# Side-chain requirements for a nanobody against an aldehyde-activating protein

The target is an aldehyde-activating protein from Pseudomonadota: MTTQTYHGSCHCGQVRYEVDLDPAKLSGGKCNCSICRKTRNWSTSVQPGAFRLLSGEGAVTDYQFGTMSMHWPFCSRCGVRSYGHGDIPEMGGAFYSVQLACLDDIDDALLAAAPVTTCDGKGNDWMHPASPDQQKFL

The starting nanobody is: QVQLQESGGGLVQPGGSLRLSCAASGSDISHLFMGWYRQAPGKQRELVAAINFGGTTNYADSVKGRFTISRDNAKNTVYLQMNSLKPEDTAVYYCTAIELEYLRRYWGQGTQVTVSS

A model of the two together, with the target as the first chain:
Amino acid sequence: MTTQTYHGSCHCGQVRYEVDLDPAKLSGGKCNCSICRKTRNWSTSVQPGAFRLLSGEGAVTDYQFGTMSMHWPFCSRCGVRSYGHGDIPEMGGAFYSVQLACLDDIDDALLAAAPVTTCDGKGNDWMHPASPDQQKFL
Amino acid sequence: QVQLQESGGGLVQPGGSLRLSCAASGSDISHLFMGWYRQAPGKQRELVAAINFGGTTNYADSVKGRFTISRDNAKNTVYLQMNSLKPEDTAVYYCTAIELEYLRRYWGQGTQVTVSS
Repeated sequence: MTTQTYHGSCHCGQVRYEVDLDPAKLSGGKCNCSICRKTRNWSTSVQPGAFRLLSGEGAVTDYQFGTMSMHWPFCSRCGVRSYGHGDIPEMGGAFYSVQLACLDDIDDALLAAAPVTTCDGKGNDWMHPASPDQQKFL
Repeated sequence: QVQLQESGGGLVQPGGSLRLSCAASGSDISHLFMGWYRQAPGKQRELVAAINFGGTTNYADSVKGRFTISRDNAKNTVYLQMNSLKPEDTAVYYCTAIELEYLRRYWGQGTQVTVSS
């Protein structure tokens, strides 16, 4: 019902941020597409106003590909990609996403209860879940 | 490779209507973000309307309530219904598609829409 502020970070602590989430509506997305599979993506997205980078802007390597409208910053020291963001008009404009595993002060019980939505991005079938076998390794 | 071909442009009087079509080949549009952009002479190309593969639509403020984007997955075609056209809508209209696996964007060649008395 009410948003709360959570804190996320990379492993070494250079990258730190705040994110406002409603714990009653928390859900996590996973996808079998190549970038999501390789980064072990488990994330939730927010509007830009709900995200605040506290430190580490100069300590990331910002991976981009394709249209170059999506940003995948990973910590240059420890390699952890604790958040991402993009601005693609066709997808509704600007957003941030946070890796749920990188939130430092969220209850494990809340994470365990959060619904997981999977997407078959490898098959370009984004409205359908990844296969049951694929879900075992996402 | 996705190929996009627009049709349906032309000359129309203010207040008139046109329906643009974008026929796709080389990929199934049911799995793509589809959209329409326009470019007036001397202006930058701007988003007009977009539709995701789940049917959620997004419109530029200047066309809300007048334009409707839709898709027919069986025909592999996206449409832009343009009503209550104004001289400011005069532009080349481009169909676009984005596949999300590698964020590749494809463009059509464009179709001219001219709104004048």

All structures and effects on binding described here come from calculation, and none has been measured in the laboratory.

## The CDR loops around target Glu90, Ser34 and Phe65

The first trial introduces p.Phe53Leu + p.Arg105Ser into the nanobody. Phe53, in CDR2, lies against target Trp126 and Met127, while Arg105, in CDR3, forms a salt bridge with target Glu90. Predicted binding is reduced, and the starting design remains the current lead. The variant has no reliable pose, but the loss of either the aromatic surface or the positive charge could be responsible.

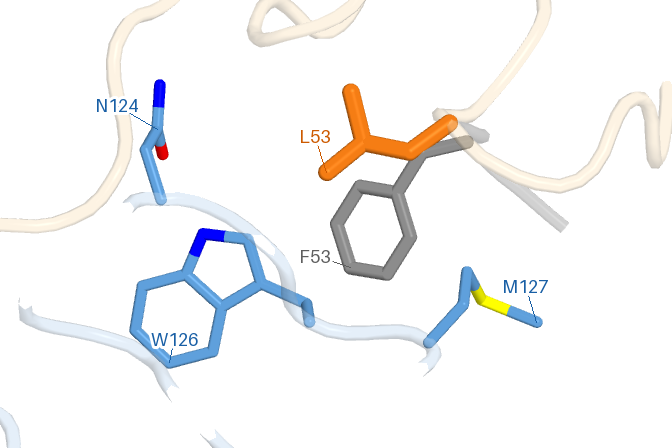
The p.Phe53Leu site near target Asn124, Trp126 and Met127, with the old side chain gray, the new one orange and target residues blue. Only one of the repeated predictions is pictured each time, with dashes for its possible hydrogen bonds; only those that persist from model to model count as bonds in the text.

The next trial is p.His31Lys + p.Gly54Asp + p.Glu101Arg + p.Arg105Tyr. His31 in CDR1 hydrogen-bonds to the backbone of target Asn124, Gly54 grazes target Met127, Glu101 contacts target Cys33 and bonds to target Ser34, and Arg105 pairs with target Glu90. A large predicted loss follows. The complex cannot be modelled with confidence, although reversing the charge at 101 and removing the salt bridge are both plausible causes.

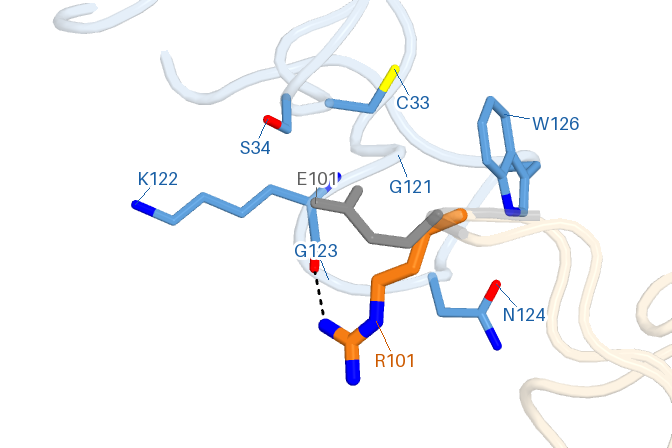
The p.Glu101Arg site, with target Cys33, Ser34, Lys122 and Trp126.

The single mutation p.Tyr102Trp enlarges a CDR3 ring that only brushes target Ser34, Phe65 and Gly66. It is expected to enhance affinity, and the variant becomes the current lead. Trp102 rests against target Phe65, which suggests that in this background the larger indole reaches an aromatic surface that tyrosine hardly uses.

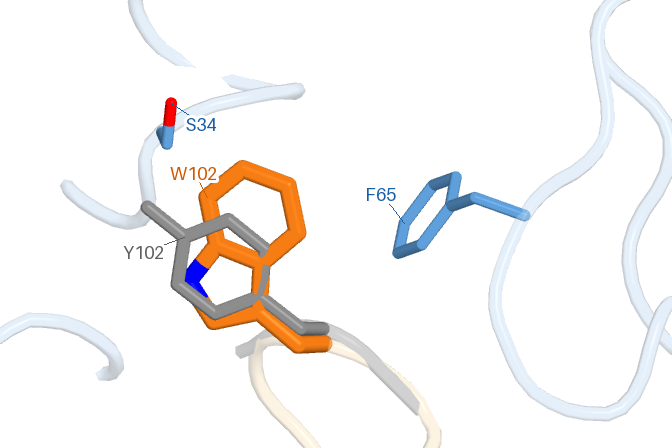
The p.Tyr102Trp site beside target Ser34 and Phe65.

## The hydrophobic and charged contacts of CDR3

In p.Ile98Ala + p.Leu100Gln, the residues replaced lie against target Glu90 and Trp126, respectively. The pair is strongly disfavored by the calculation. No dependable structure emerges, but shortening one side chain and making the other polar probably removes useful hydrophobic surface.

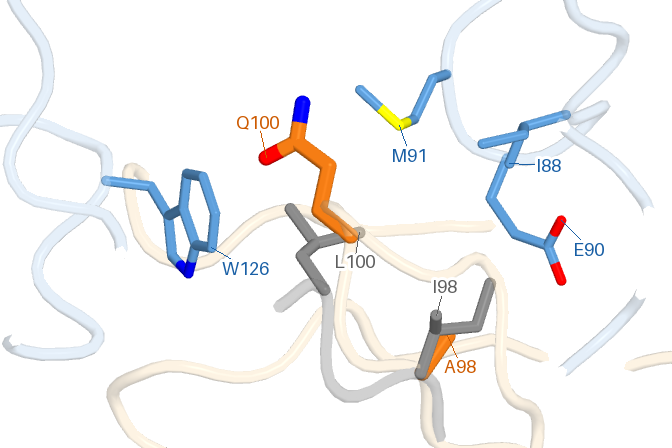
The p.Ile98Ala + p.Leu100Gln variant laid onto the earlier pose, with target Ile88, Glu90, Met91 and Trp126.

The combination p.Phe53Tyr + p.Ile98Thr + p.Glu101Thr + p.Leu103Thr places hydroxyl groups across the interface. Phe53 meets target Trp126 and Met127, Ile98 target Glu90, and Glu101 target Cys33 and Ser34. Leu103 sits against target Phe65 and Met70, with a main-chain hydrogen bond to target Thr67. Predicted binding is greatly reduced. The pose is uncertain, but threonine may be too short or too polar to replace these CDR3 residues.

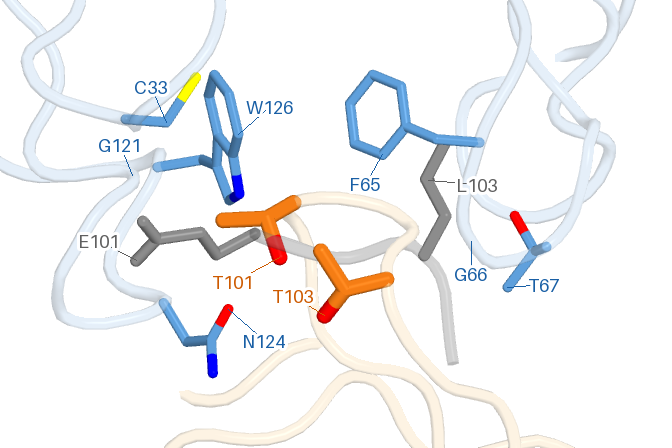
The p.Glu101Thr + p.Leu103Thr sites, with target Cys33, Phe65, Thr67 and Trp126.

With p.Trp102Phe + p.Leu103Asp, both residues that touch target Phe65 change, and Leu103 also touches target Met70. The pair is predicted to diminish binding sharply. No trustworthy pose is available, though a carboxylate facing this nonpolar patch seems a likelier cause than the exchange of rings.

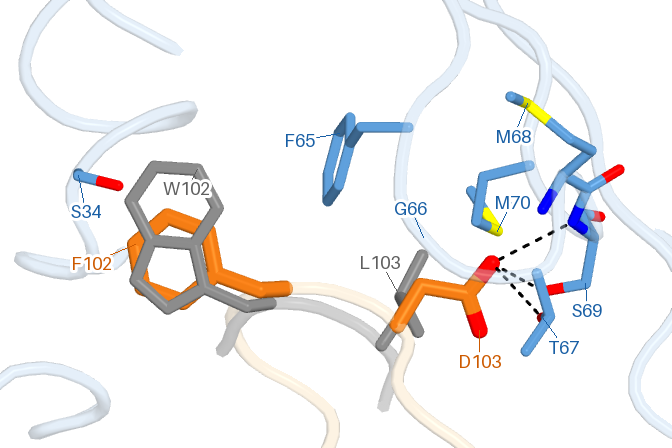
The p.Trp102Phe + p.Leu103Asp sites, with target Ser34, Phe65, Thr67 and Met70.

The trial p.His31Asn + p.Leu103Val alters the same leucine along with the histidine bonded to target Asn124. Predicted binding is essentially unchanged, and the current lead is kept. Asn31 preserves the hydrogen bond, while Val103 retains the leucine's contacts and adds target Met68. Nanobody Ile98 and Arg105 also reach that methionine, without net benefit. Each replacement apparently conserves the chemistry its site needs.

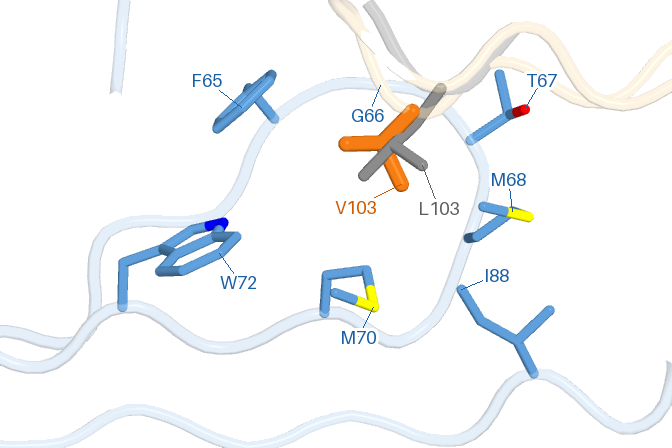
The p.Leu103Val site, with target Phe65, Thr67, Met68 and Met70.

On its own, p.Arg105His replaces the salt-bridge partner of target Glu90. The result is a large predicted loss, with no reliable pose. Histidine is shorter and mostly neutral at physiological pH, so it probably cannot sustain the ion pair. Because nothing else changes, the effect belongs to position 105.

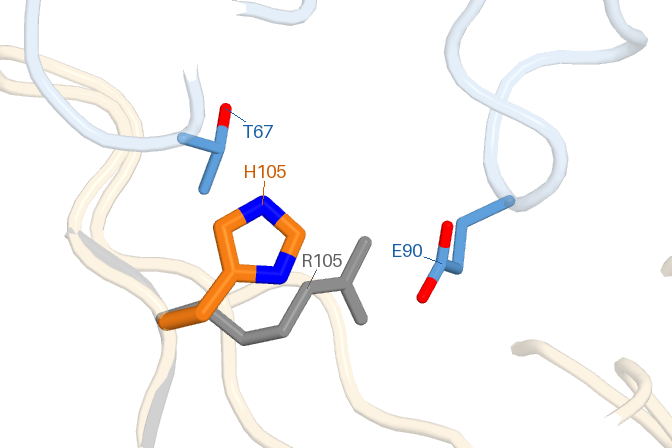
The p.Arg105His variant laid onto the earlier pose, with target Thr67 and Glu90.

## The target loops carrying Trp126 and Met91

In p.Phe33Leu + p.Phe53Tyr + p.Leu100Val + p.Glu101Asp, the original Phe33 covers target Glu90 and Met91, Phe53 and Leu100 share target Trp126, and Glu101 bonds to target Ser34. The set is expected to reduce affinity. The nanobody shifts: Leu33 loses target Met91, Tyr53 bonds to target Asp120, and Val100 moves to target Lys122 and Gly123. Asp101 bonds to both the backbone and side chain of target Ser34, but the new polar contacts apparently do not repay the packing lost on target Trp126.

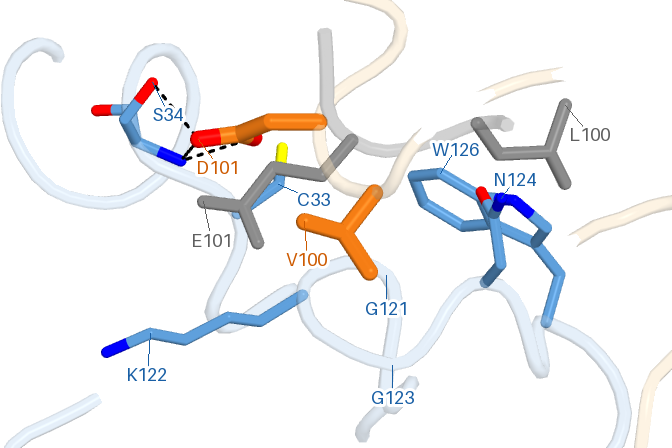
The p.Leu100Val + p.Glu101Asp sites, with target Ser34, Lys122, Gly123 and Trp126.

The trial p.Phe53Trp + p.Asn58Thr + p.Thr96Asp + p.Leu100Ile again changes both partners of target Trp126. In addition, Asn58 bonds to the backbone of target Pro89, and Thr96 lies at the edge of target Glu90. The calculation disfavors this variant. Trp53 and Ile100 still reach the target tryptophan, but Thr58 loses the hydrogen bond and Asp96 sits close to target Glu90, where repulsion between carboxylates is a likely cost.

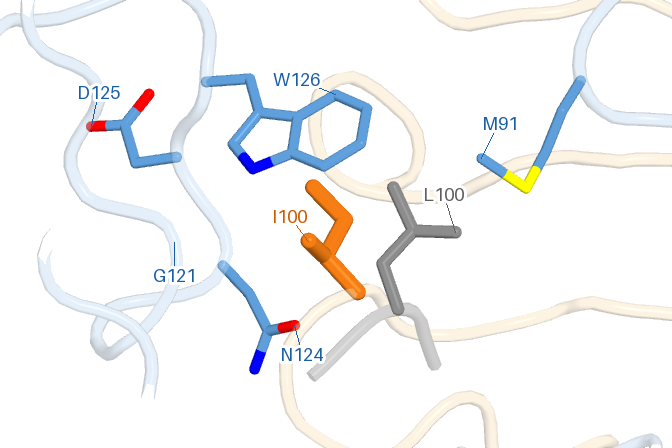
The p.Leu100Ile site, with target Met91, Gly121, Asn124 and Trp126.

In p.Phe33Tyr + p.Ile98Thr + p.Leu100Val + p.Arg105Thr, Leu100 contacts target Trp126 and the other original residues all contact target Glu90. Predicted binding falls steeply. The new contacts cannot be assigned, but removal of Arg105 may be explanation enough, given the result with histidine.

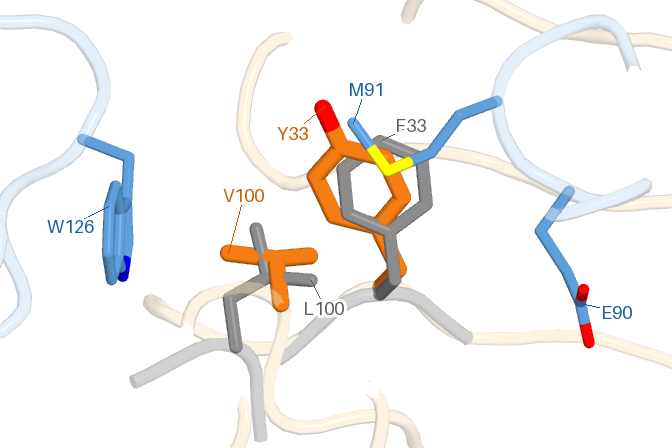
The p.Phe33Tyr + p.Leu100Val mutations laid onto the earlier pose, with target Glu90, Met91 and Trp126.

The set p.Phe53Ile + p.Asn58Trp + p.Glu101Gln + p.Trp102Arg replaces partners of target Trp126, Pro89, Ser34 and Phe65, in that order. It is predicted to diminish binding. Ile53 moves to target Asn124 and Asp125, Trp58 finds no stable partner, Gln101 leaves target Ser34 for Lys122 and Asn124, and Arg102 only skims target Phe65. The cost is probably spread over several of these lost interactions.

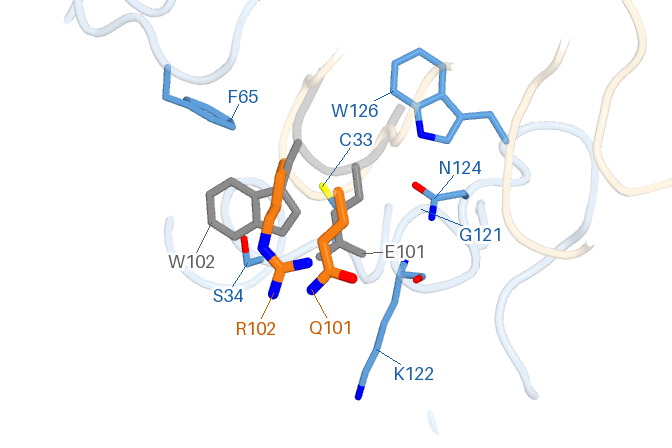
The p.Glu101Gln + p.Trp102Arg sites, with target Ser34, Phe65, Lys122 and Asn124.

## Target Ser34 and the neighboring aromatic surfaces

The conservative pair p.Ile98Leu + p.Glu101Asp changes the isoleucine beside target Glu90 and the glutamate that touches target Cys33 and bonds to the backbone of target Ser34. Predicted binding is improved, and both mutations join Trp102 in the current lead. Leu98 makes only glancing contact with target Thr67 and Ile88, whereas Asp101 bonds to both backbone and side chain of target Ser34 and meets target Trp126. The shorter acid may fit the serine better, but it is not tested alone, and it also occurs in a disfavored combination above.

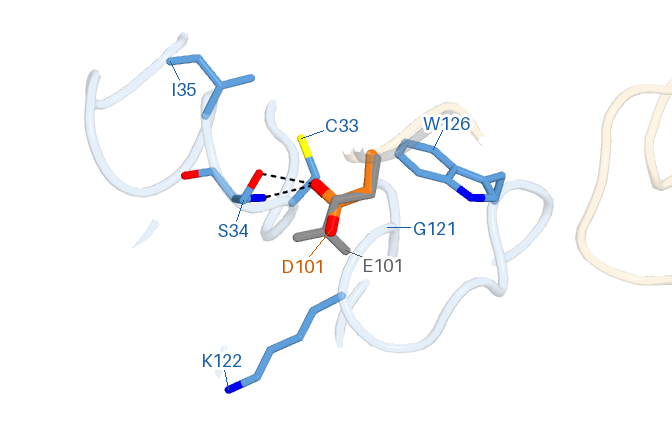
The p.Glu101Asp site, with target Cys33, Ser34, Ile35 and Trp126.

The trial p.Phe33Tyr + p.Gly54Ala + p.Leu100Phe + p.Leu103Met extends residues at target Glu90 and Met91 (Phe33), Met127 (Gly54, marginally), Trp126 (Leu100), and Phe65 and Met70 (Leu103). It is expected to reduce affinity greatly. The mutated positions keep their partners, Phe100 adds target Met91 and Met103 adds target Ile88, while Trp102 loses target Phe65. These contacts do not explain a loss of this size.

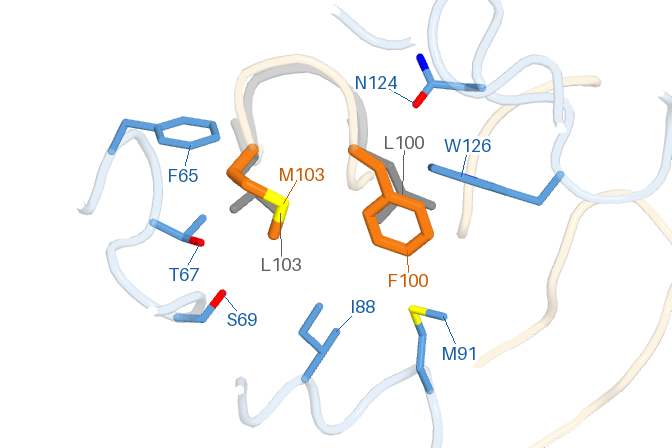
The p.Leu100Phe + p.Leu103Met sites, with target Phe65, Ile88, Met91 and Trp126.

With p.Leu100Tyr + p.Leu103Tyr, phenolic rings replace the leucines on target Trp126 and on target Phe65 and Met70. The calculation strongly disfavors the pair and yields no convincing pose. One or both sites may lack room for a rigid ring with a polar tip.

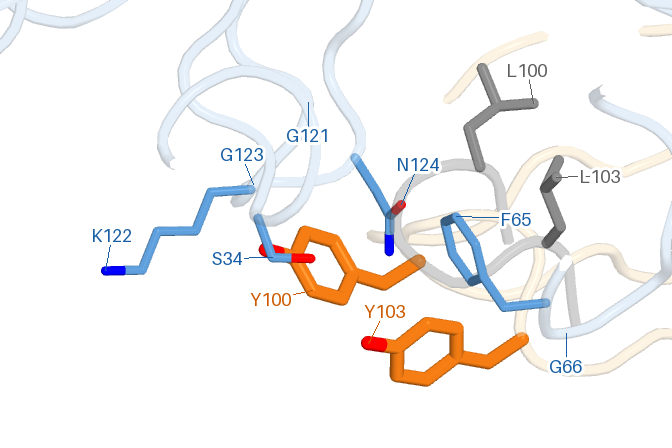
The p.Leu100Tyr + p.Leu103Tyr sites, with target Ser34, Phe65, Lys122 and Asn124.

## CDR1 and CDR2 along target Pro89 to Gly92

In p.Phe33Trp + p.Asn58Arg, Phe33 initially covers target Glu90 and Met91, and Asn58 bonds to the backbone of target Pro89. Predicted binding is about the same, so neither mutation is carried forward. Trp33 keeps the same partners, and Arg58 bonds instead to the backbone of target Glu90 while touching target Gly92. Trading one backbone bond for another may be an even exchange.

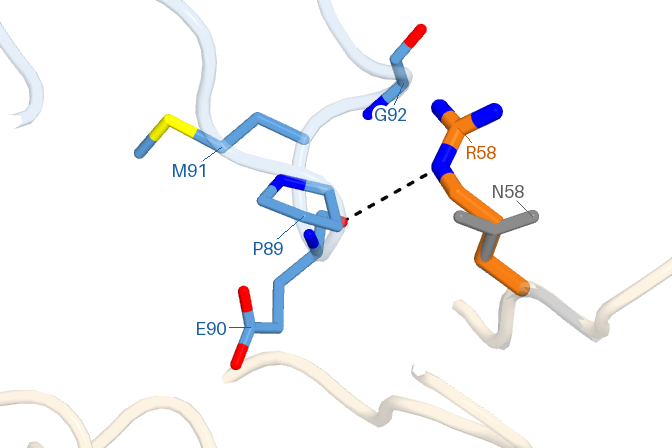
The p.Asn58Arg site, with target Pro89, Glu90, Met91 and Gly92.

The set p.Ala50Leu + p.Asn58Thr + p.Leu100Ile + p.Asp101Asn alters residues that contact target Glu90, Pro89, Trp126 and Ser34, respectively. A large predicted loss results, and the binding mode is unresolved. Crowding at position 50, a missing hydrogen bond at 58 and neutralization at 101 are all possible contributors.

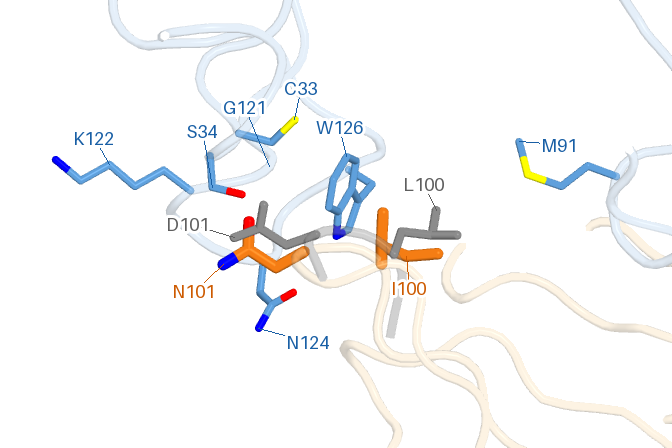
The p.Leu100Ile + p.Asp101Asn mutations laid onto the earlier pose, with target Cys33, Ser34, Met91 and Trp126.

In p.Leu32Tyr + p.Phe33Ile + p.Gly54Ser + p.Trp102Tyr, Leu32 has no persistent target contact, Phe33 covers target Glu90 and Met91, Gly54 grazes target Met127, and Trp102 now lies against target Ser34 and Phe65. The combination is predicted to boost binding and becomes the current lead. Tyr32 still has no steady partner, Ile33 keeps the phenylalanine's contacts, Ser54 settles against target Met127, and Tyr102 retains only target Ser34. Nanobody Leu98, Leu100 and Arg105 gain contacts with target Glu90, Met91 and Thr67, respectively, while His31 loses its hydrogen bond. A closer overall fit may underlie the gain, which cannot be assigned to any one mutation.

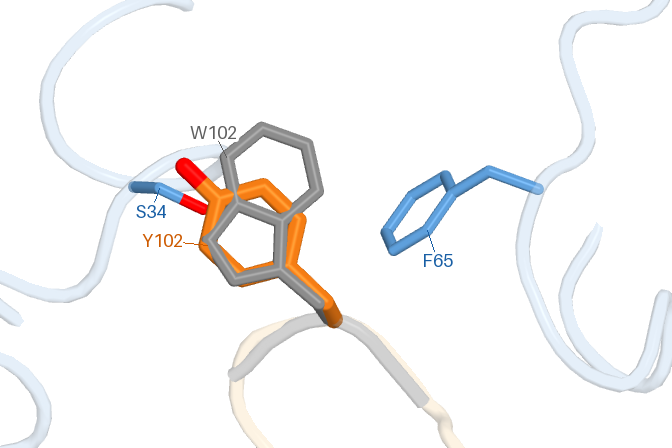
The p.Trp102Tyr site beside target Ser34 and Phe65.

## The interface as a whole

This lead is the best design overall, with a large predicted gain over the start. Because position 102 has returned to tyrosine, its net mutations are p.Leu32Tyr + p.Phe33Ile + p.Gly54Ser + p.Ile98Leu + p.Glu101Asp.

Its interface is modelled with confidence, and its sequence is: QVQLQESGGGLVQPGGSLRLSCAASGSDISHYIMGWYRQAPGKQRELVAAINFSGTTNYADSVKGRFTISRDNAKNTVYLQMNSLKPEDTAVYYCTALELDYLRRYWGQGTQVTVSS

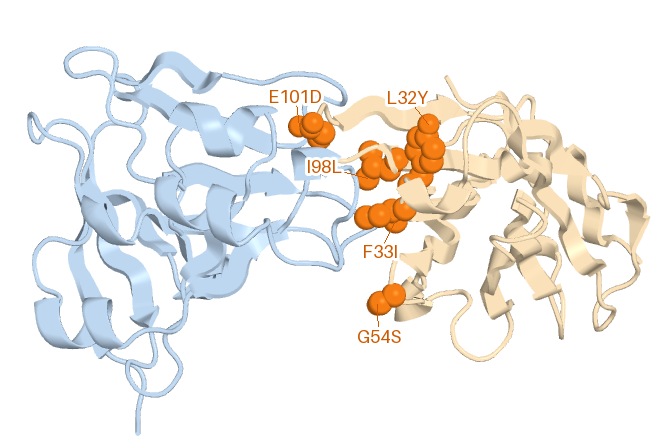
The whole final complex, with the target pale blue, the nanobody pale orange and side chains that differ from the start as orange spheres.

The predictions favor a binder that surrounds target Glu90, with a salt bridge from Arg105, a hydrogen bond from framework Tyr37, and nonpolar packing from positions 33, 47, 50 and 98. They also favor an acid at 101 for target Ser34, with aspartate in the best design, and Phe53 and Leu100 against target Trp126. Position 103 suits a branched aliphatic residue, leucine or valine, facing target Phe65 and Met70. There is more latitude at 33, where isoleucine, phenylalanine and tryptophan are all accommodated, at 58, where asparagine or arginine can bond to the target backbone, and at 102, which takes tyrosine or tryptophan depending on the background.

The clearest change to avoid is replacement of Arg105. The calculations also disfavor an acid at 96, a neutral or positive residue at 101, polar or aromatic residues at 103, and every tested replacement of Phe53 or Leu100, although these warnings rest on combined mutations. Additional contacts alone do not ensure better predicted binding.